# Antibody variants against a DUF1236 domain-containing protein

Target, a DUF1236 domain-containing protein from Hyphomicrobiales: MKEVHVAPVKEVDFTVSVGMTIPKKVRLERLPPRVVKIVPQYKGYRFFILADGRIVIVDPDALTIVYIIEA

Starting antibody Fv, with heavy and light chains each numbered sequentially: VH: QVQLVQSGAEVKKPGSSVKVSCKASGYTSRTHYMSWVRQAPGQGLEWMGRILPILEGTNYAQKFQGRVTITADKSTSTAYMELSSLRSEDTAVYYCAREYRTPYRPGIMDYWGQGTTVTVSS VL: QSVLTQPPSASGTPGQRVTISCSGSSSNIGDDSVNWYQQLPGTAPKLLIYDNNKRPRGVPDRFSGSKSGTSASLAISGLQSEDEADYYCAAYDDSDETSVFGGGIKLTVL

A model of the two together, with the target as the first chain:
């Protein structure tokens, strides 16, 4: 039986590294309290997660990557 | 191949709680959101909440706030949905569903479990 | 009662084209993508269309989706008897970071 699934993400069309600006189309989510406890300097920042498990923390006003949590 | 296998059917009394499990295999489950969706007999689909296991971050539908708790055990690749203070209206099939991960398109439920029937009766 | 509005039923005959509608708001369909799910009787839902108009592998090209403003449509061309199922639209709600479903539409193939 053929497997039905959504195509893998290959459309991250920007460089993912600290200091880079991200497109406005990227959906940003609120940091959960557990993450805020670990990185309190980023309280009020947002994040997205990559298919490889990296967690990318973003300054929501500047749309700039400030930190990356490795998988 | 992606598989989501849920625990078996449950019969519960009003006022009690139920905890349904969903074991994931064939992918790295801790880095994907897992949603829970229910369907009462003859009714439509109703989204209950989601968890991202690696961060333990949860979101719940307002209707279920205070009654639902979604958790995950990363070591066993298993998600759990617990619904408390059960009423007859909670009789439904409960599904887990994996969300496709992308920074652009949230909420895409690309693989579903087989469903768990929960019956709440006196 | 459902956040996204769908008609409760639709019907068609084999070979016809049918269109199924879904209405939402600015915070869900307006700002986000629409996904469509097919549920055959007695089975779990299955992803049919994602990101407004994209098909997963294995979904025939006679299924197509579109979005305009706060509304979305699913079109099924060349209707077949196996298309008899319930169809749900779904979207992410940007205002509270939740997901929402339409009430579902029962499609009957006559």
């Amino acid at each position: 039986m053929k497997e039905v699934h959504v195509a893998p993400v290959k459309e991250v069309d920007f460089t993912v590294s600290v200091g880079m600006t991200i497109p406005k189309k990227v959906r940003l989510e609120r940091l959960p309290p557990r993450v805020v406890k670990i990185v309190p300097q980023y309280k009020g920042y947002r994040f997205f997660i990559l298919a490889d498990g990296r967690i990318v923390i973003v300054d929501p006003d500047a749309l700039t990557i400030v930190y990356i949590i490795e998988a | 191949q992606v598989q989501l296998v849920q625990s078996g059917a449950e019969v519960k009394k009003p006022g009690s709680s139920v905890k349904v499990s969903c074991k994931a295999s064939g992918y790295t489950s801790r880095t994907h959101y897992m949603s829970w969706v229910r369907q009462a007999p003859g009714q439509g689909l109703e989204w209950m909440g989601r968890i991202l296991p690696i961060l333990e971050g949860t979101n719940y539908a307002q209707k279920f706030q205070g009654r639902v708790t979604i958790t995950a055990d990363k070591s066993t690749s298993t998600a759990y949905m617990e619904l408390s203070s059960l009423r007859s209206e909670d009789t439904a099939v409960y599904y887990c569903a994996r969300e496709y991960r992308t920074p652009y398109r949230p909420g895409i439920m690309d693989y579903w479990g087989q469903g768990t029937t929960v019956t709440v009766s006196s | 009662q459902s956040v996204l509005t769908q008609p409760p039923s639709a019907s068609g005959t084999p070979g016809q084209r049918v269109t199924i509608s879904c209405s939402g708001s600015s915070s869900n369909i307006g700002d986000d993508s629409v996904n469509w799910y097919q549920q055959l009787p007695g089975t779990a839902p299955k992803l049919l269309i994602y990101d407004n108009n994209k098909r997963p592998r294995g979904v025939p090209d006679r299924f197509s989706g579109s979005k305009s403003g706060t509304s979305a449509s699913l079109a099924i061309s060349g209707l077949q008897s196996e298309d008899e199922a319930d169809y749900y639209c779904a979207a992410y709600d940007d205002s509270d970071e939740t997901s929402v479903f339409g009430g579902g539409i029962k499609l009957t193939v006559l």

All structures and binding effects described here were computed rather than measured.

## Glycine for heavy Arg101, leucine for heavy Pro103

The first variant put glycine in place of heavy Arg101 and leucine in place of heavy Pro103. The arginine had hydrogen-bonded to the target backbone at Leu50 and Ala51, while the proline lay against target Phe48 and paired backbones with Arg27.

Binding was predicted to be far weaker than for the starting design, which remained the reference. No reliable pose emerged, and either mutation could have unsettled the CDR-H3 loop.

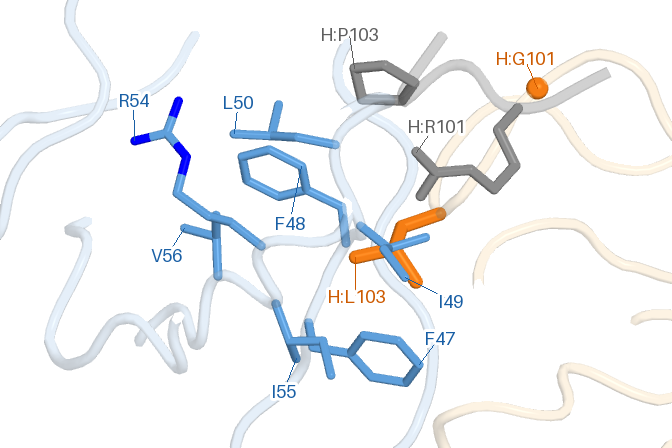
Heavy Gly101 and Leu103 are overlaid on the reference pose near target Phe48 and Ile49, with old side chains gray, new ones orange and target residues blue. Dashes in these pictures mark polar contacts in a single prediction; the text follows the consensus of the predictions, so the two can differ.

## Lysine for heavy Tyr33

Lysine went in place of heavy Tyr33, which had touched and hydrogen-bonded to target Glu29. This was expected to reduce affinity sharply. The antibody could not be placed with confidence, suggesting that a complementary charge was no substitute for the ring and its hydroxyl.

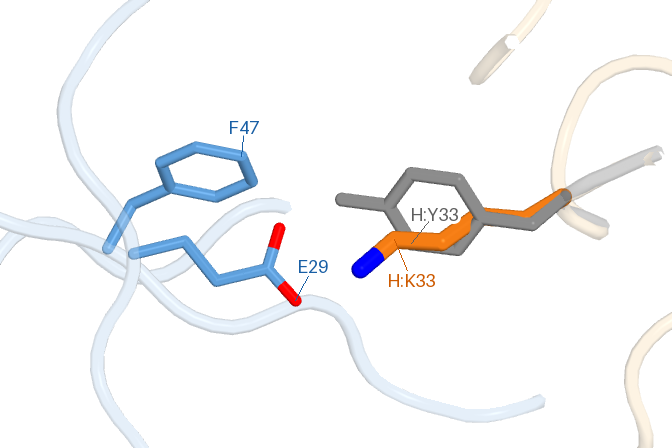
Heavy Lys33 is overlaid on the reference pose beside target Glu29 and Phe47.

## Serine for heavy Gly57, valine for heavy Pro103

Next came serine in place of heavy Gly57, which had grazed target Pro32, and valine in place of heavy Pro103, the partner of target Arg27 and Phe48. The variant was predicted to bind much more weakly. Its pose was uncertain; proline's rigidity may have mattered, but the serine could also have been responsible.

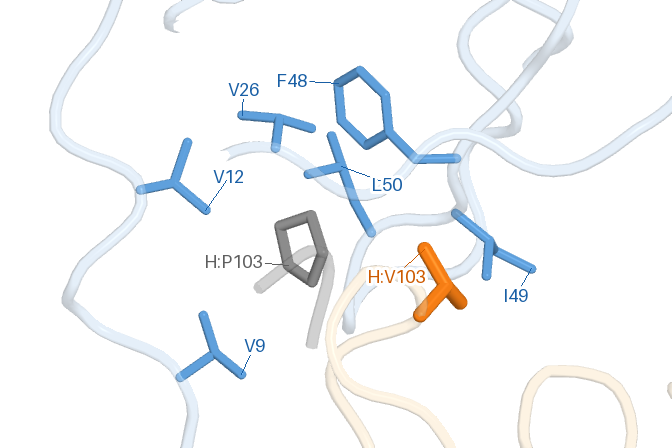
Heavy Val103 is overlaid on the reference pose near target Val26 and Phe48.

## Isoleucine for heavy Tyr100, leucine for heavy Arg105

CDR-H3 received isoleucine in place of heavy Tyr100 and leucine in place of heavy Arg105. The tyrosine had rested on target Val6, Ala7 and Val9, hydrogen-bonding to the backbone there, while the arginine had no lasting contact.

The pair was predicted to strengthen binding, and this variant became the reference. Heavy Ile100 kept only the contact with target Val6, and heavy Leu105 stayed unengaged. Heavy Tyr111 gained a hydrogen bond to target His5, but the contacts did not clearly explain the gain.

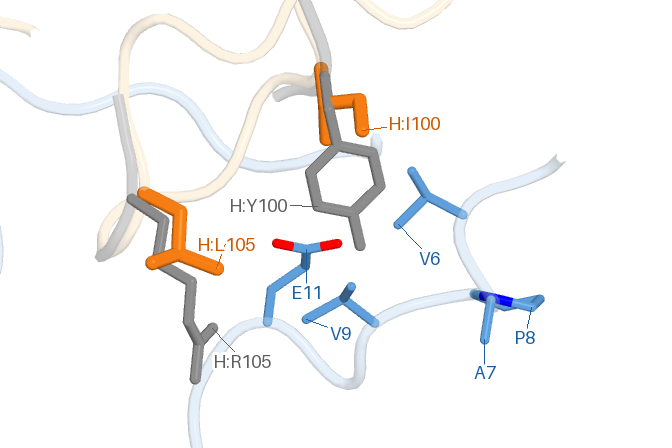
Heavy Ile100 and Leu105 appear with target Val6, Ala7 and Val9.

## Mutations at heavy Arg30 and Gly57, light Tyr50 and Pro56

This variant had proline in place of heavy Arg30, asparagine in place of heavy Gly57, histidine in place of light Tyr50 and threonine in place of light Pro56. The arginine had no steady partner, the glycine brushed target Pro32, and the light residues met target Val6 and His5, respectively.

It was expected to be a far weaker binder. Without a dependable pose, no single mutation could be blamed.

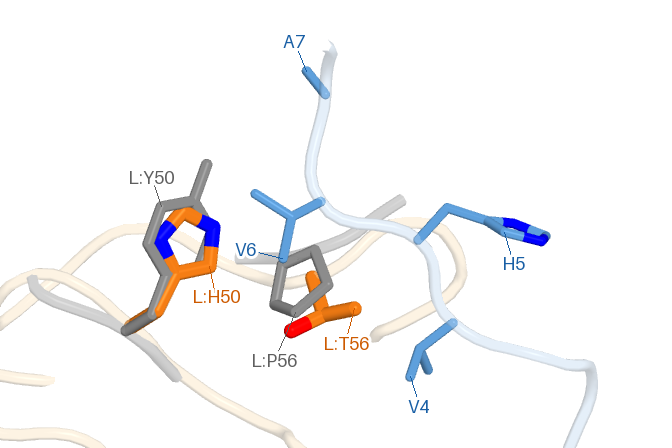
Light His50 and Thr56 are overlaid on the reference pose along target Val4 to Ala7.

## Arginine for heavy Tyr33, asparagine for heavy Ile54

Arginine in place of heavy Tyr33, the partner of target Glu29, came with asparagine in place of heavy Ile54, which had skimmed target Ile49, Gly53 and Ile55. Together they were predicted to weaken binding.

The antibody docked differently: heavy Arg33 formed a salt bridge with target Asp61, and heavy Asn54 reached that residue's backbone and target Leu63. These contacts apparently did not make up for the original arrangement.

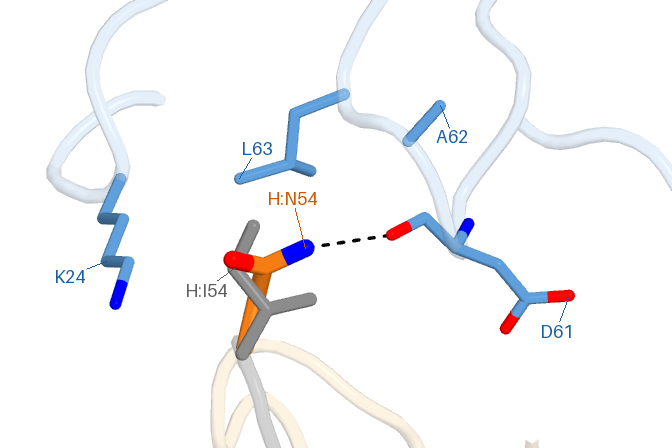
Heavy Asn54 appears near target Asp61 and Leu63, with the reference overlaid on the variant's pose.

## Asparagine for heavy Tyr33, tyrosine for light Glu97

Here asparagine stood in place of heavy Tyr33 and tyrosine in place of light Glu97. Both old residues had contacted target Glu29, and the glutamate also formed salt bridges with target Arg30 and Arg46.

The mutations were expected to reduce affinity greatly. No pose was convincing, though losing the original ring or the salt bridges was a plausible cause.

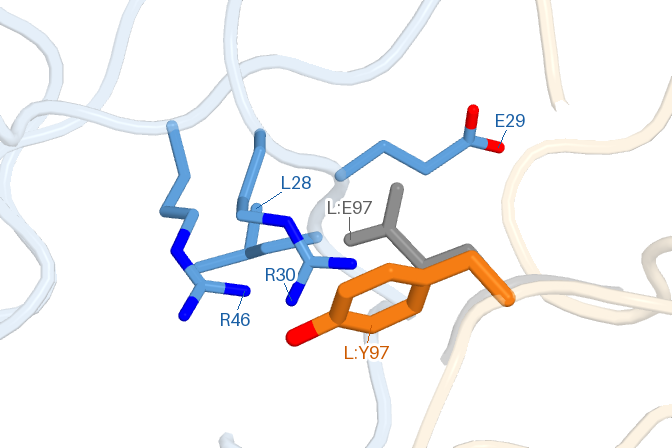
Light Tyr97 is overlaid on the reference pose near target Glu29, Arg30 and Arg46.

## Arginine for heavy Glu56, lysine for light Pro56

Arginine went in place of heavy Glu56, which had formed a salt bridge with target Arg34, and lysine in place of light Pro56, which had touched target His5. Much weaker binding was predicted.

The pose shifted, heavy Arg56 sat against target Arg34, and light Lys56 found no steady partner. Repulsion between the arginines probably contributed.

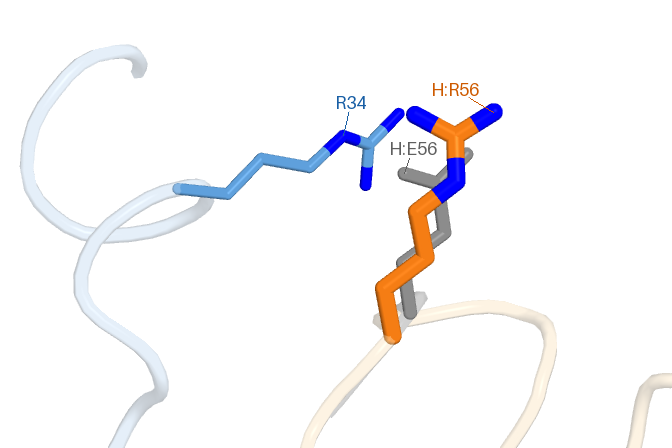
Heavy Arg56 is shown beside target Arg34.

## Threonine for heavy Glu56, arginine for heavy Gly57

CDR-H2 took threonine in place of heavy Glu56 and arginine in place of heavy Gly57, where it had met target Arg34 and grazed Pro32. This variant was predicted to bind far more weakly. Its placement was unresolved, but threonine could not supply the salt bridge, and arginine may have crowded the loop.

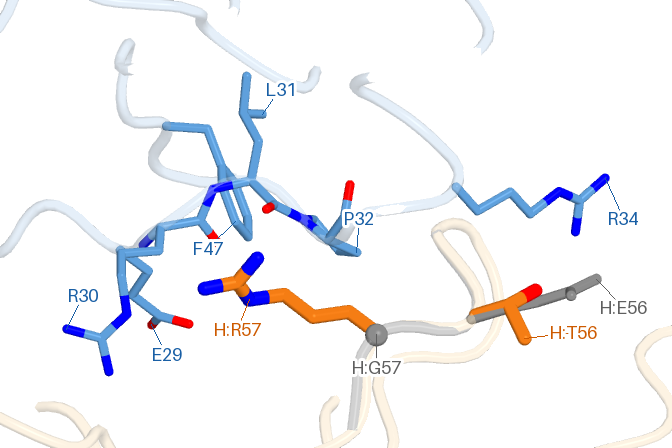
Heavy Thr56 and Arg57 are overlaid on the reference pose near target Pro32 and Arg34.

## Phenylalanine for heavy Ser29

The only mutation was phenylalanine in place of heavy Ser29, a CDR-H1 residue without steady target contact. It was expected to enhance affinity and was carried into the reference.

The ring made no lasting contact either. Elsewhere, heavy Arg101 and Thr102 picked up target Glu29 and Val9, respectively, while light Glu97 lost its bridge to target Arg46. The benefit was probably indirect, perhaps through loop shape.

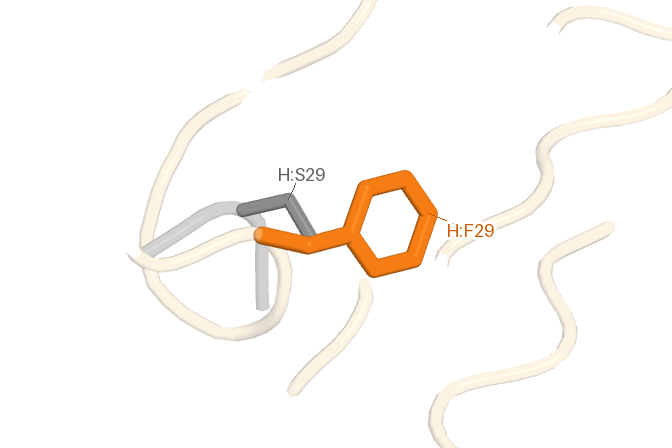
Phenylalanine in place of heavy Ser29 is shown with no target residue close enough to draw.

## Tyrosine for heavy Ile100, phenylalanine for light Tyr92

Tyrosine returned in place of heavy Ile100, which had touched target Val6, alongside phenylalanine in place of light Tyr92, which had just reached target Glu29. Predicted to bind more tightly, this variant became the reference.

Heavy Tyr100 again hydrogen-bonded to the backbone of target Ala7 and Val9, light Phe92 brushed target Arg27, and heavy Arg50 gained a salt bridge with target Glu29. The added polar contacts may have helped, though neither mutation was tested alone.

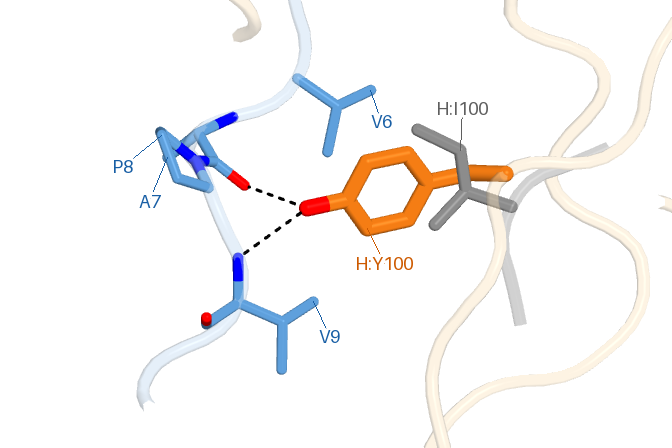
Heavy Tyr100 lies alongside target Val6 to Val9.

## Mutations at heavy Arg30, Tyr100, Pro106 and Tyr111

The heavy chain received asparagine in place of Arg30, aspartate in place of Tyr100, arginine in place of Pro106 and leucine in place of Tyr111. In that order, the old residues had contacted the target at Ala71, the Val6 to Val9 stretch, Arg27 and His5.

The result was expected to be a stronger binder and took over as the reference. Heavy Asp100 formed a salt bridge with target Lys10, and heavy Arg106 lay against target Glu29 and Arg27, despite the latter's like charge. Heavy Asn30 had no steady partner, and heavy Leu111 only grazed target Met1. The new bridge may have helped, but its share could not be separated.

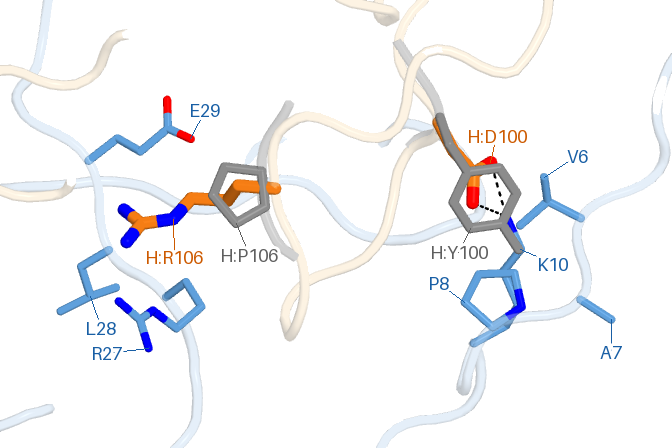
Heavy Asp100 and Arg106 appear with target Lys10, Arg27 and Glu29.

## Tryptophan for heavy Asp100, tyrosine for heavy Arg101

Tryptophan went in place of heavy Asp100, the partner of target Lys10, and tyrosine in place of heavy Arg101, which had lain along target Ile49 and Ala51 to Gly53. The pair was predicted to weaken binding substantially.

Heavy Trp100 touched target Val6, while heavy Tyr101 met target Ile49 and bonded to its backbone. The rings seemingly could not replace the salt bridge, the arginine's reach, or both.

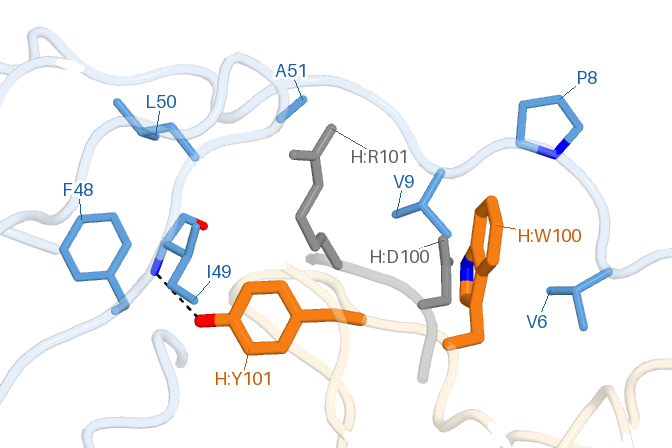
Heavy Trp100 and Tyr101 appear near target Val6, Ile49 and Ala51.

## Tyrosines for heavy Arg50 and light Glu97

Tyrosines were put in place of heavy Arg50, which had bridged to target Glu29, and light Glu97, which had touched target Glu29 and Arg30. Affinity was expected to fall steeply.

Heavy Tyr50 hydrogen-bonded to target Glu29 and light Tyr97 to the backbone of target Leu28, while heavy Arg101 lost its bond to target Ala51. Bulky neutral rings probably suited this charged patch less well.

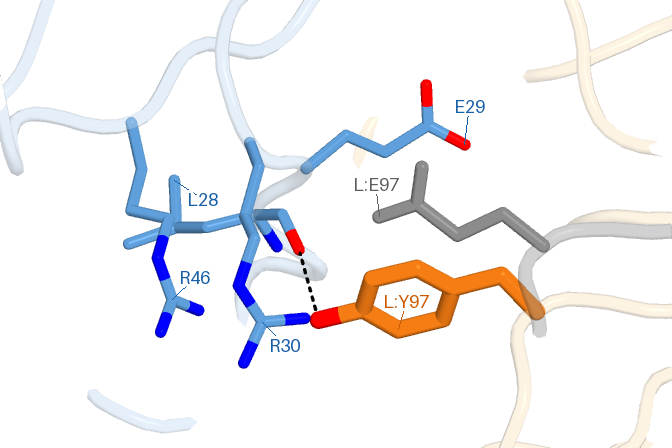
Light Tyr97 is shown with target Leu28, Glu29, Arg30 and Arg46.

## Glutamate for heavy Tyr33

Glutamate went in place of heavy Tyr33, which had hydrogen-bonded to target Glu29 and rested on Ile49. The variant was predicted to bind far more weakly. Heavy Glu33 sat close to target Glu29, whose salt bridge with heavy Arg50 disappeared. Repulsion likely compounded the loss of the ring, which no replacement had made good.

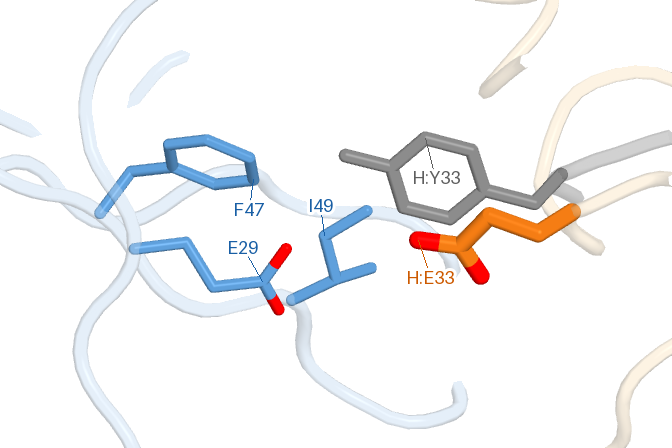
Heavy Glu33 is shown with target Glu29, Phe47 and Ile49.

## What the predictions favored

The best design was the variant that introduced heavy Asp100, and it was predicted to bind far more tightly than the start. It carried heavy Phe29, Asn30, Asp100, Leu105, Arg106 and Leu111, plus light Phe92.

Final sequence: VH: QVQLVQSGAEVKKPGSSVKVSCKASGYTFNTHYMSWVRQAPGQGLEWMGRILPILEGTNYAQKFQGRVTITADKSTSTAYMELSSLRSEDTAVYYCAREDRTPYLRGIMDLWGQGTTVTVSS VL: QSVLTQPPSASGTPGQRVTISCSGSSSNIGDDSVNWYQQLPGTAPKLLIYDNNKRPRGVPDRFSGSKSGTSASLAISGLQSEDEADYYCAAFDDSDETSVFGGGIKLTVL

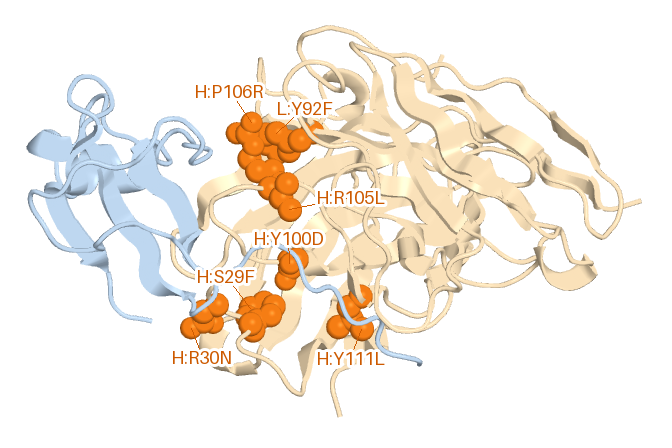
The final complex shows the target in pale blue and the antibody in pale orange, with side chains that differ from the start as orange spheres.

The predictions favored a hydrophobic center ringed by matched charges. Heavy Leu52, Ile54 and Leu55 covered target Phe47, Ile49 and Ile55, while heavy Tyr33 and Arg50 held target Glu29. In CDR-H3, heavy Arg101 reached the target's Ala51 loop and heavy Pro103 paired backbones with target Arg27. Acidic side chains met the target's basic ones: heavy Glu56 at Arg34, heavy Asp100 at Lys10, light Glu97 at Arg30, and the unvaried light Asp32 and Asp94 at Arg27.

Single mutations supported phenylalanine at heavy position 29 and tyrosine at heavy position 33. Heavy position 100 was more permissive, holding isoleucine, tyrosine or aspartate in favored variants. On the less direct evidence of combined mutations, the predictions disfavored replacing heavy Arg101 or Pro103, enlarging heavy Gly57, and removing the charges at heavy Arg50, heavy Glu56 or light Glu97.